User: The target is a C_GCAxxG_C_C family protein from Lachnospiraceae, and the design is a 76-residue minibinder.

Target: MEEKAIQEKFMQGYDCSQVVMVHFAERLGISEEIANKVSACFGGGMMQADTCGAFTGALMVIGMKYGHYDADQLLAQKDVMMAKSAEFKKKFFEKRTSCNCKELLGYDVSKPEGFQEALESGRMMSFCPGMVKDVIGILEEIL

Starting binder: MTRLERIMEASRRLTRELVRIENGDGGDAAEARRILQEMEDIAAEESDDPEEVLLMMHFTTNHQRQFLHLAVAAAQ

Folding the sequences together gives this model.
């Protein structure tokens, strides 16, 4: 998915977690409505500039495909989910030392003044689309 | 001033009001709403601006709208 298309989704008001989930929705066998709703509260680093929405979106995709749920197979399914989650995290952290939105940006964008500073520095608009693109690329490799 | 510069100036003024509202320090929600409307009006002007500029204006305006809603809710 190209950064321009991701930027257009942000202009409409979608969050990073939603863009990641919707990109994989058809492959996961869920509607775009469900994908958007389940990921909505994880945008903006869970609305606290905490864990990046692209990162949590990726974990939701992994959970949809590999998540443990079946009482008769629970521990075996959990092993697969844990392995896939670890594979994703390894690739994510090859380029980064944090999955925290504040740490990655260098600004607390959950507050008006931190958001304003991030805008004026020029970092806001290049960061989030690039992050989402990278995360989608990793998921394309490991799913 | 460019449309982006006008929006950024309005955004700074809105940020000041939002901080004051959050802190209980004499902020004015009616003024904050007027500034947000100013930003929305600037973003709606017809222009030949590059797409990146348009995205930045809408992104900024939409986030300030969210901050205004949160600040007003917290003040109640």
């Amino acid at each position: 998915m190209e950064e321009k298309a991701i930027q257009e989704k942000f202009m409409q008001g979608y969050d990073c977690s939603q863009v990641v989930m919707v990109h994989f929705a058809e492959r996961l066998g869920i509607s775009e409505e469900i994908a958007n709703k389940v990921s909505a509260c994880f945008g903006g680093g869970m609305m606290q500039a905490d864990t990046c929405g692209a990162f949590t979106g990726a974990l939701m995709v992994i959970g949809m495909k590999y998540g443990h749920y079946d009482a008769d197979q629970l521990l075996a399914q959990k092993d697969v989910m844990m392995a896939k989650s670890a594979e994703f995290k390894k690739k994510f952290f090859e380029k980064r030392t944090s999955c925290n939105c504040k740490e990655l940006l260098g600004y607390d964008v959950s507050k008006p003044e931190g958001f304003q500073e991030a805008l004026e520095s020029g970092r806001m608009m290049s960061f989030c689309p690039g992050m989402v693109k990278d995360v989608i690329g990793i998921l394309e490799e490991i799913l | 001033m460019t449309r982006l510069e006008r929006i950024m100036e309005a955004s700074r003024r809105l940020t000041r009001e939002l901080v004051r509202i959050e802190n209980g320090d004499g902020g004015d929600a009616a003024e904050a709403r007027r500034i947000l409307q100013e930003m929305e009006d600037i973003a709606a002007e017809e222009s030949d601006d590059p797409e990146e500029v348009l995205l930045m204006m809408h992104f900024t305006t939409n986030h300030q709208r969210q901050f205004l809603h949160l600040a007003v809710a917290a003040a109640q």

How does the binder sit?

Reply: It uses two helices. Helix 1 runs along target P112, E113, Q116, L119 and E120. Helix 3 covers a largely hydrophobic surface that includes target M11, F115, L119, M124 and M125. All structures and binding changes here come from computation, not laboratory measurement. Each step is compared with the best design so far, called the reference.

User: Does F67Y weaken or strengthen the association with the target?

Reply: It is predicted to weaken it greatly. Binder F67, on helix 3, nestles against target S110, K111, P112 and F115. Tyrosine adds only a hydroxyl, yet the variant cannot be placed reliably. That polar group may lack room or a hydrogen-bond partner. The starting design remains the reference.

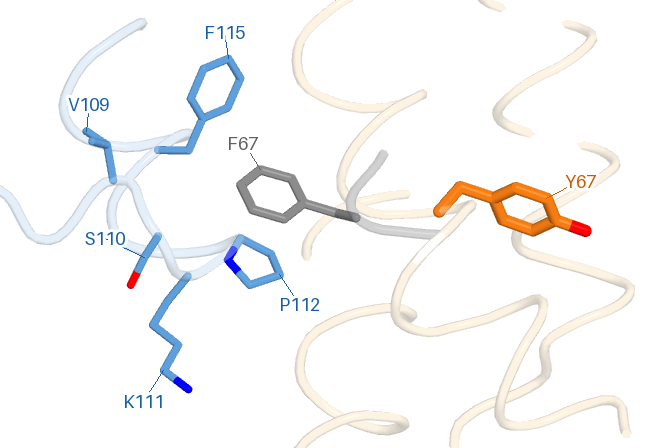
F67Y overlaid on the reference pose, with the old side chain gray, the new one orange, and target residues including S110, K111, P112 and F115 blue. These views use one predicted model apiece and draw its polar contacts as dashes; a bond that most other predictions lack is treated as absent in the text.

User: How would you categorise L55F/F67L: affinity-enhancing, reducing or neutral?

Reply: Strongly affinity-enhancing in the prediction, so it becomes the reference. On helix 3, binder L55 touches target Q7, M11 and M125. Phenylalanine keeps these and also reaches target F10 and P129, suggesting that the ring fills a hydrophobic hollow more completely. The smaller leucine at binder position 67 retains target S110, K111 and F115 but lets go of P112. Neither substitution appears alone, so the credit belongs to the pair.

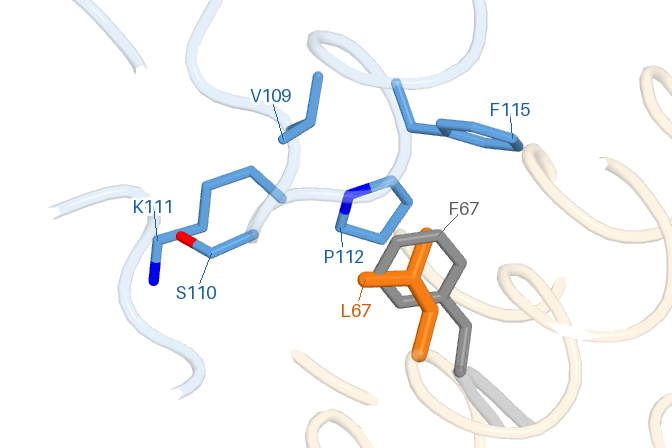
F67L beside target S110, K111, P112 and F115.

User: Should M8V/T15K be considered a gain-of-binding variant?

Reply: No, a large loss is predicted. In the reference's helix 1, M8 leans on target L119, while T15 touches target P112 and hydrogen-bonds to Q116. The variant has no dependable placement. Valine may be too short, or lysine may crowd the interface and forfeit the hydrogen bond.

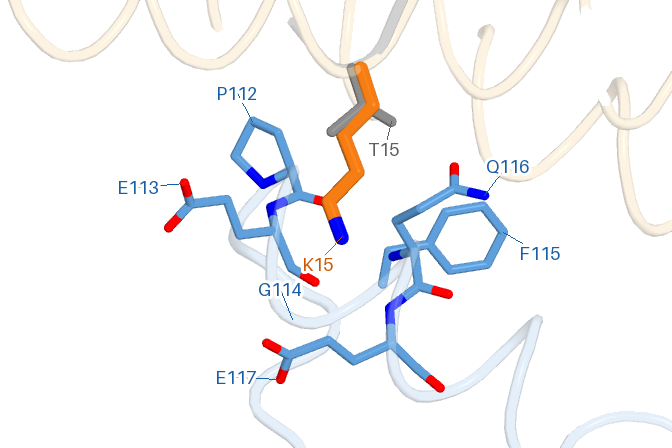
T15K superimposed on the reference pose near target P112, E113 and Q116.

User: Hypothetically, would A44E/P50S make binding worse or better?

Reply: Neither, as modelled. Binder A44 lies on helix 2 and P50 in a loop, and neither position holds a lasting contact with the target before or after. Binder N62 picks up a hydrogen bond to the backbone of target F10, without evident benefit. The pair is not carried forward.

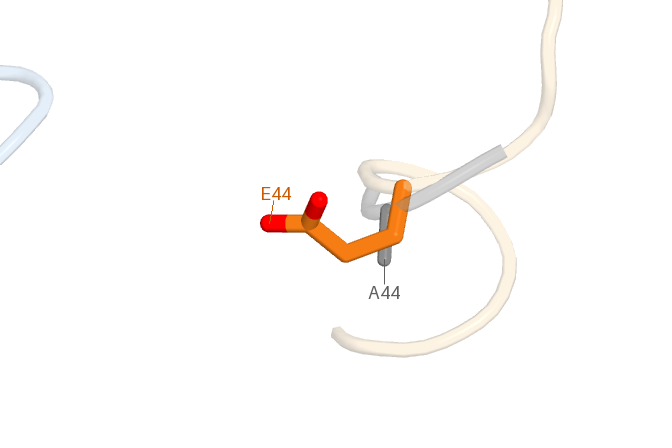
A44E, with no target residue near enough to draw.

User: Does E51W strengthen the association or weaken it?

Reply: It weakens the predicted association sharply. Binder E51, early in helix 3, forms a salt bridge with target K4. Tryptophan replaces that charge with a large, rigid ring, and no convincing complex emerges. The ring may fit poorly at this edge of the interface.

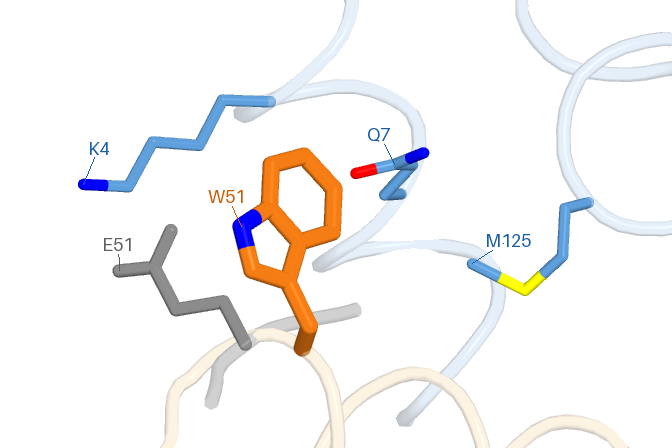
E51W laid over the reference pose beside target K4, Q7 and M125.

User: Is Q64M affinity-enhancing, reducing or neutral?

Reply: Affinity-neutral, by prediction. Binder Q64 on helix 3 rests against target F115, and methionine does likewise, while binder T15 loses some packing with target Q116. The more hydrophobic side chain finds no new partner, which may be why it adds nothing. The reference keeps Q64.

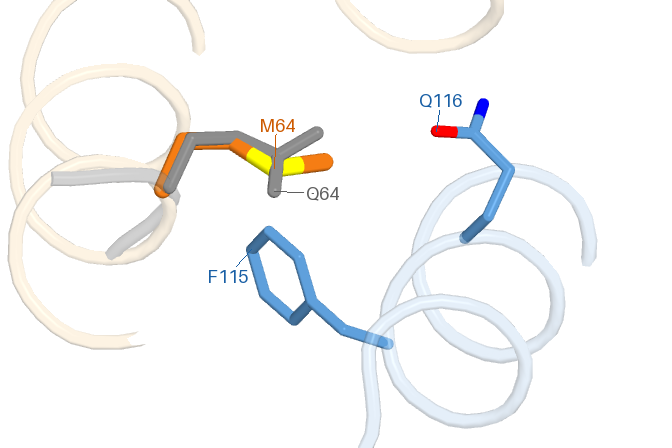
Q64M next to target F115 and Q116.

User: Does E22D/T60V count as a gain of binding?

Reply: No, it is expected to lose binding. In this reference, E22 on helix 1 forms a salt bridge with target K111, whereas the shorter aspartate touches target P112 instead. On helix 3, valine keeps threonine's contacts with target F115 and L119 but lacks its hydroxyl. The missing salt bridge is a plausible cause, though the two effects cannot be separated.

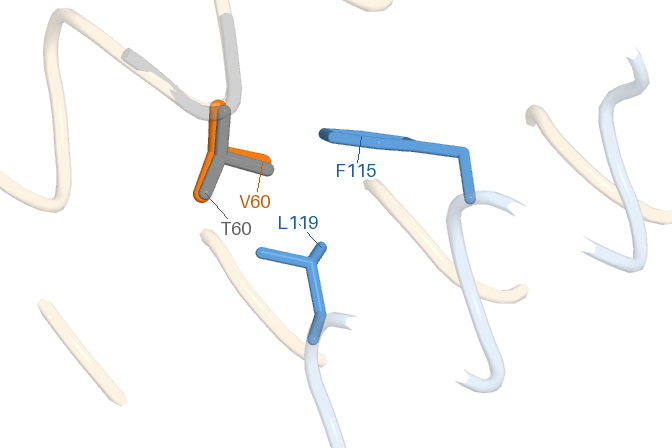
T60V against target F115 and L119.

User: Would T15Y/N62Y make the binder better or worse?

Reply: Far worse in predicted binding, with no trustworthy arrangement of the two proteins. Binder T15 hydrogen-bonds to target Q116, and binder N62, on helix 3, to the backbone of target M11. Such short polar residues suit closely apposed surfaces, so a bulky tyrosine at either position could push them apart.

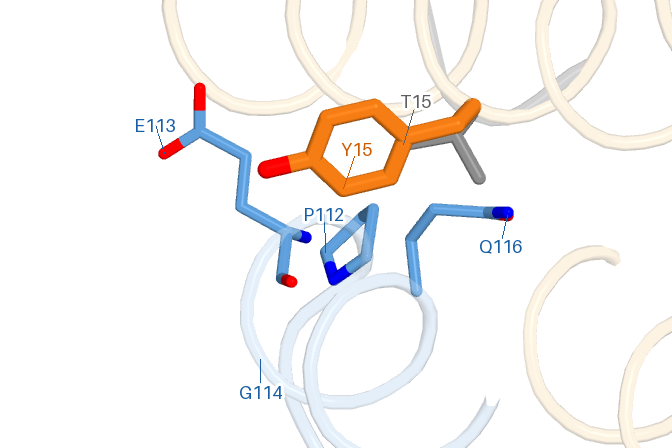
T15Y overlaid on the reference pose near target P112, E113 and Q116.

User: Is the association weaker or stronger with M8F/L67M?

Reply: Much weaker, as computed. Phenylalanine at binder position 8 keeps target L119 and adds E120. Methionine at 67 keeps target F115 but trades S110 and K111 for P112. Elsewhere, binder L70 reaches target M47, but binder T15 packs less against target Q116, and binder N62 loses its bond to the target M11 backbone. The binder seems to shift, with the new contacts failing to repay the lost ones.

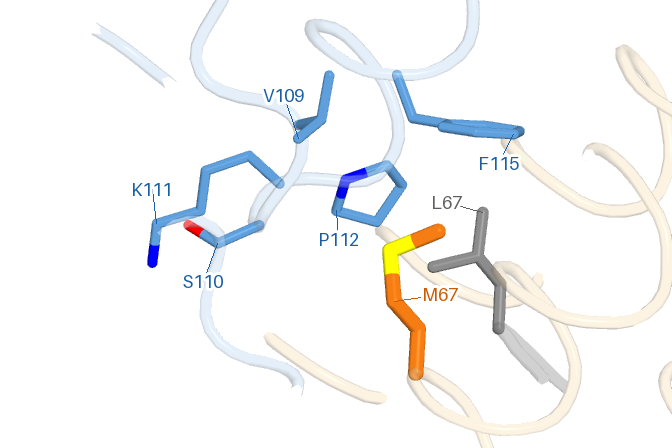
L67M among target S110, K111, P112 and F115.

User: Which category fits E51M: enhancing, reducing or neutral?

Reply: Predicted affinity-enhancing, so it joins L55F/F67L in the reference. Methionine gives up the salt bridge with target K4 but still lies against that residue, and extends to target E8 and M11. Binder M56 also gains target M124, and binder N62 bonds to the target F10 backbone. The charge at position 51 thus appears dispensable, and tryptophan's problem is more likely its shape. A flexible hydrophobic chain can adapt where a rigid ring cannot.

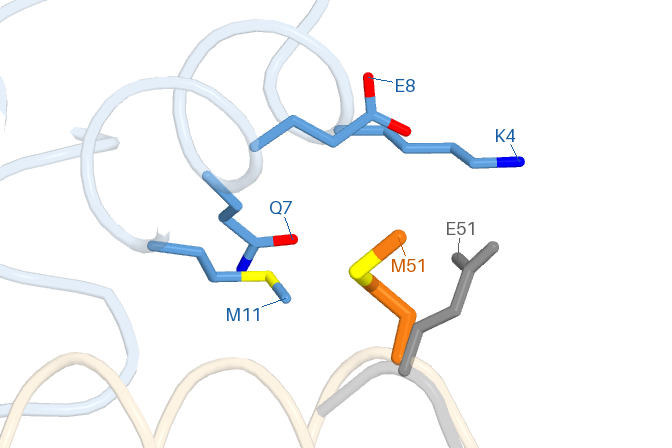
E51M with target K4, Q7, E8 and M11.

User: Is S11F/E22Q a gain-of-binding variant?

Reply: No, modelled binding drops steeply and the binder's placement becomes uncertain. On helix 1, S11 hydrogen-bonds to target Q116, while E22 now sits against target P112, near the like-charged E113. Glutamine should ease that repulsion, whereas phenylalanine removes serine's hydroxyl and needs much more space. That makes S11F the likelier cause, but it is not isolated.

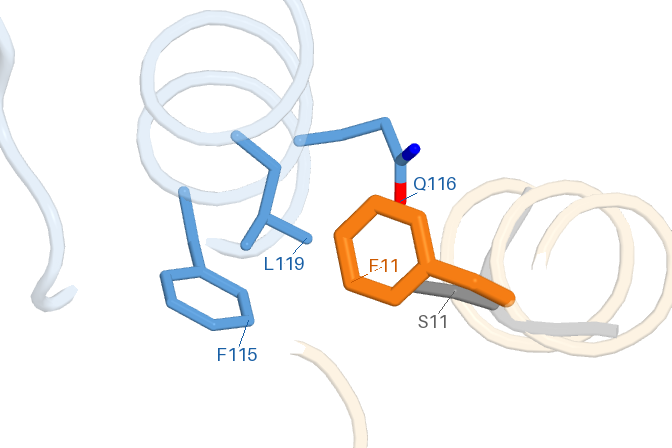
S11F superimposed on the reference pose beside target F115, Q116 and L119.

User: Would E22F alone be better or worse for binding?

Reply: Much worse, the prediction says. It removes the negative charge near target E113, yet yields no reliable complex. The old contacts do not explain so large a loss, though an aromatic ring may be ill suited to the charged surroundings of target K111 and E113.

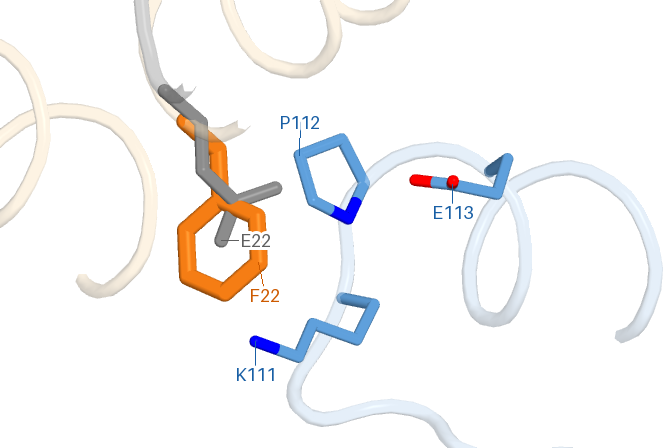
E22F laid over the reference pose near target K111, P112 and E113.

User: Does R12H/M56Y weaken or strengthen the association?

Reply: It weakens the computed association greatly. Binder R12 on helix 1 lies along target Q116 and forms a salt bridge with E120. The shorter, mostly uncharged histidine only grazes them. On helix 3, M56 touches target M124 and M125, while tyrosine keeps M125 and exchanges M124 for L119, also bonding to its backbone. In addition, binder F59 loses target F115, and binder L67 loses target K111.

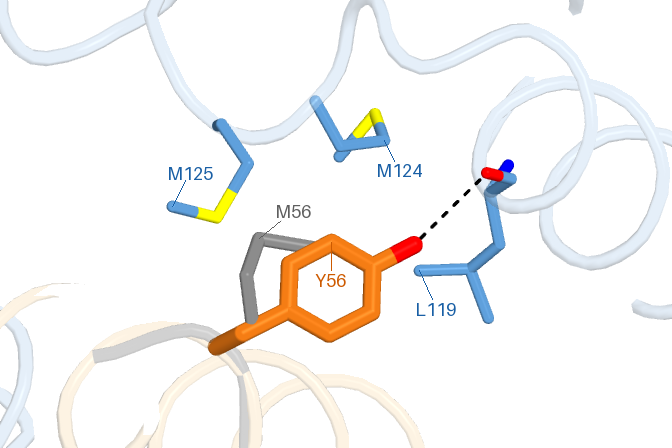
M56Y, from R12H/M56Y, beside target L119, M124 and M125.

User: And V19M/M56Y: enhancing, reducing or neutral?

Reply: Affinity-reducing in the prediction. Methionine at position 19 on helix 1 touches target P112 and E113, just as valine does. Binder Y56 makes the same exchange as before, and binder F59 again loses target F115. This suggests that tyrosine disturbs neighbouring packing despite its hydrogen bond. The larger loss in the previous step may reflect the missing R12 salt bridge.

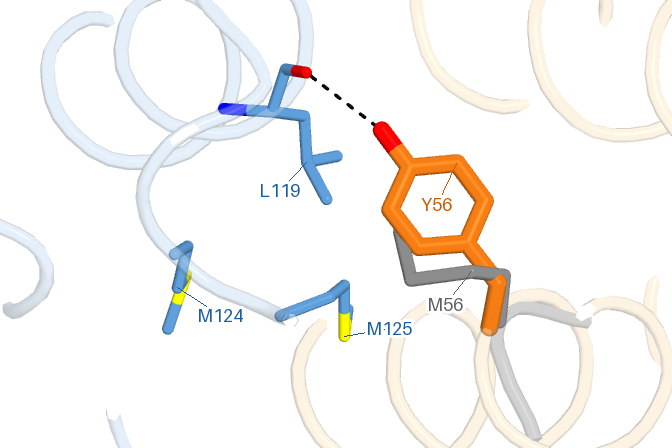
M56Y, from V19M/M56Y, beside target L119, M124 and M125.

User: Should V19R/F55Q be classed as gaining binding?

Reply: No, it is predicted to lose heavily, with no well-defined bound arrangement. Glutamine removes the binder ring that spans target Q7, F10, M11, M125 and P129, probably leaving that hollow poorly filled. Arginine at binder position 19 could in principle pair with target E113, but may be too large for valine's place by target P112.

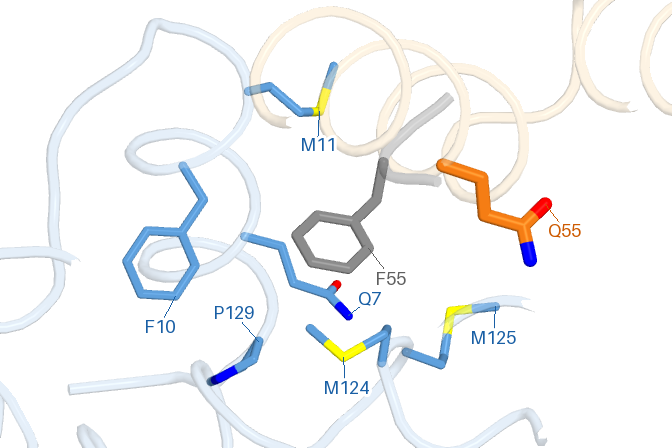
F55Q overlaid on the reference pose among target Q7, F10, M11, M125 and P129.

User: Hypothetically, is H63N/L67R worse or better at binding?

Reply: Far worse as modelled, and the variant cannot be positioned with confidence. On helix 3, H63 touches target V109 and F115 and hydrogen-bonds to the V109 backbone, while L67 meets target S110, K111 and F115. Asparagine may fall short of that bond, and arginine would bring positive charge near target K111. Either could account for the loss.

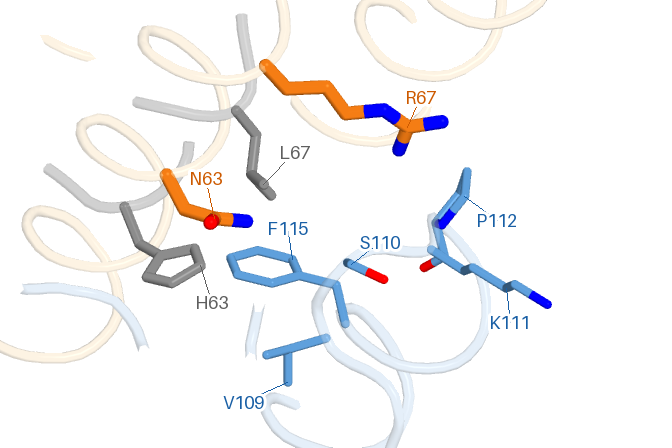
H63N and L67R near target V109, S110, K111 and F115.

User: Which design ranks best overall?

Reply: The one carrying E51M/L55F/F67L. Its predicted binding is far better than the start's, and its interface is modelled with confidence.

Sequence: MTRLERIMEASRRLTRELVRIENGDGGDAAEARRILQEMEDIAAEESDDPMEVLFMMHFTTNHQRQLLHLAVAAAQ

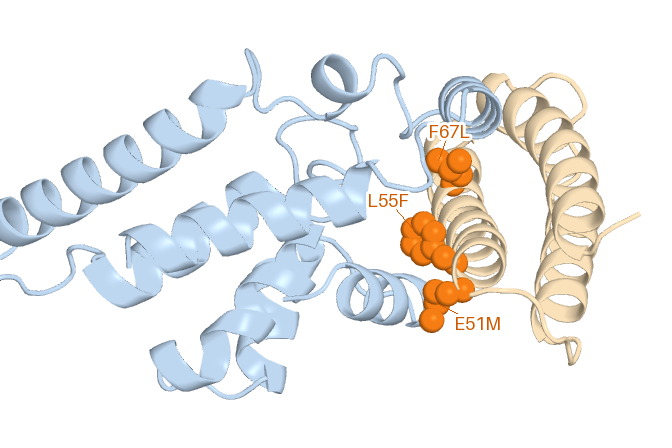
The whole final complex, with the target pale blue, the binder pale orange and the E51M/L55F/F67L side chains as orange spheres.

User: What does this target want from a binder?

Reply: The predictions favor well-fitted hydrophobic side chains along helix 3: flexible methionine at 51 beside target K4 and M11, and phenylalanine at 55 reaching target F10 and P129, paired with leucine at 67 against target F115. Between them, binder M56, F59 and T60 cover target F115, L119, M124 and M125.

They also favor keeping the polar contacts, although the evidence comes from paired substitutions. These are small binder S11 and T15 bonding to target Q116, long, positive R12 pairing with target E120, and binder N62 and H63 bonding to the target backbone.

They disfavor large aromatics at binder positions 22 and 51 and tyrosine at 67. Pairs that put aromatics at 8, 11, 15, 56 or 62, glutamine at 55 or arginine at 67 also fare poorly. Extra contacts appear to help only when the surrounding packing and hydrogen bonds largely survive.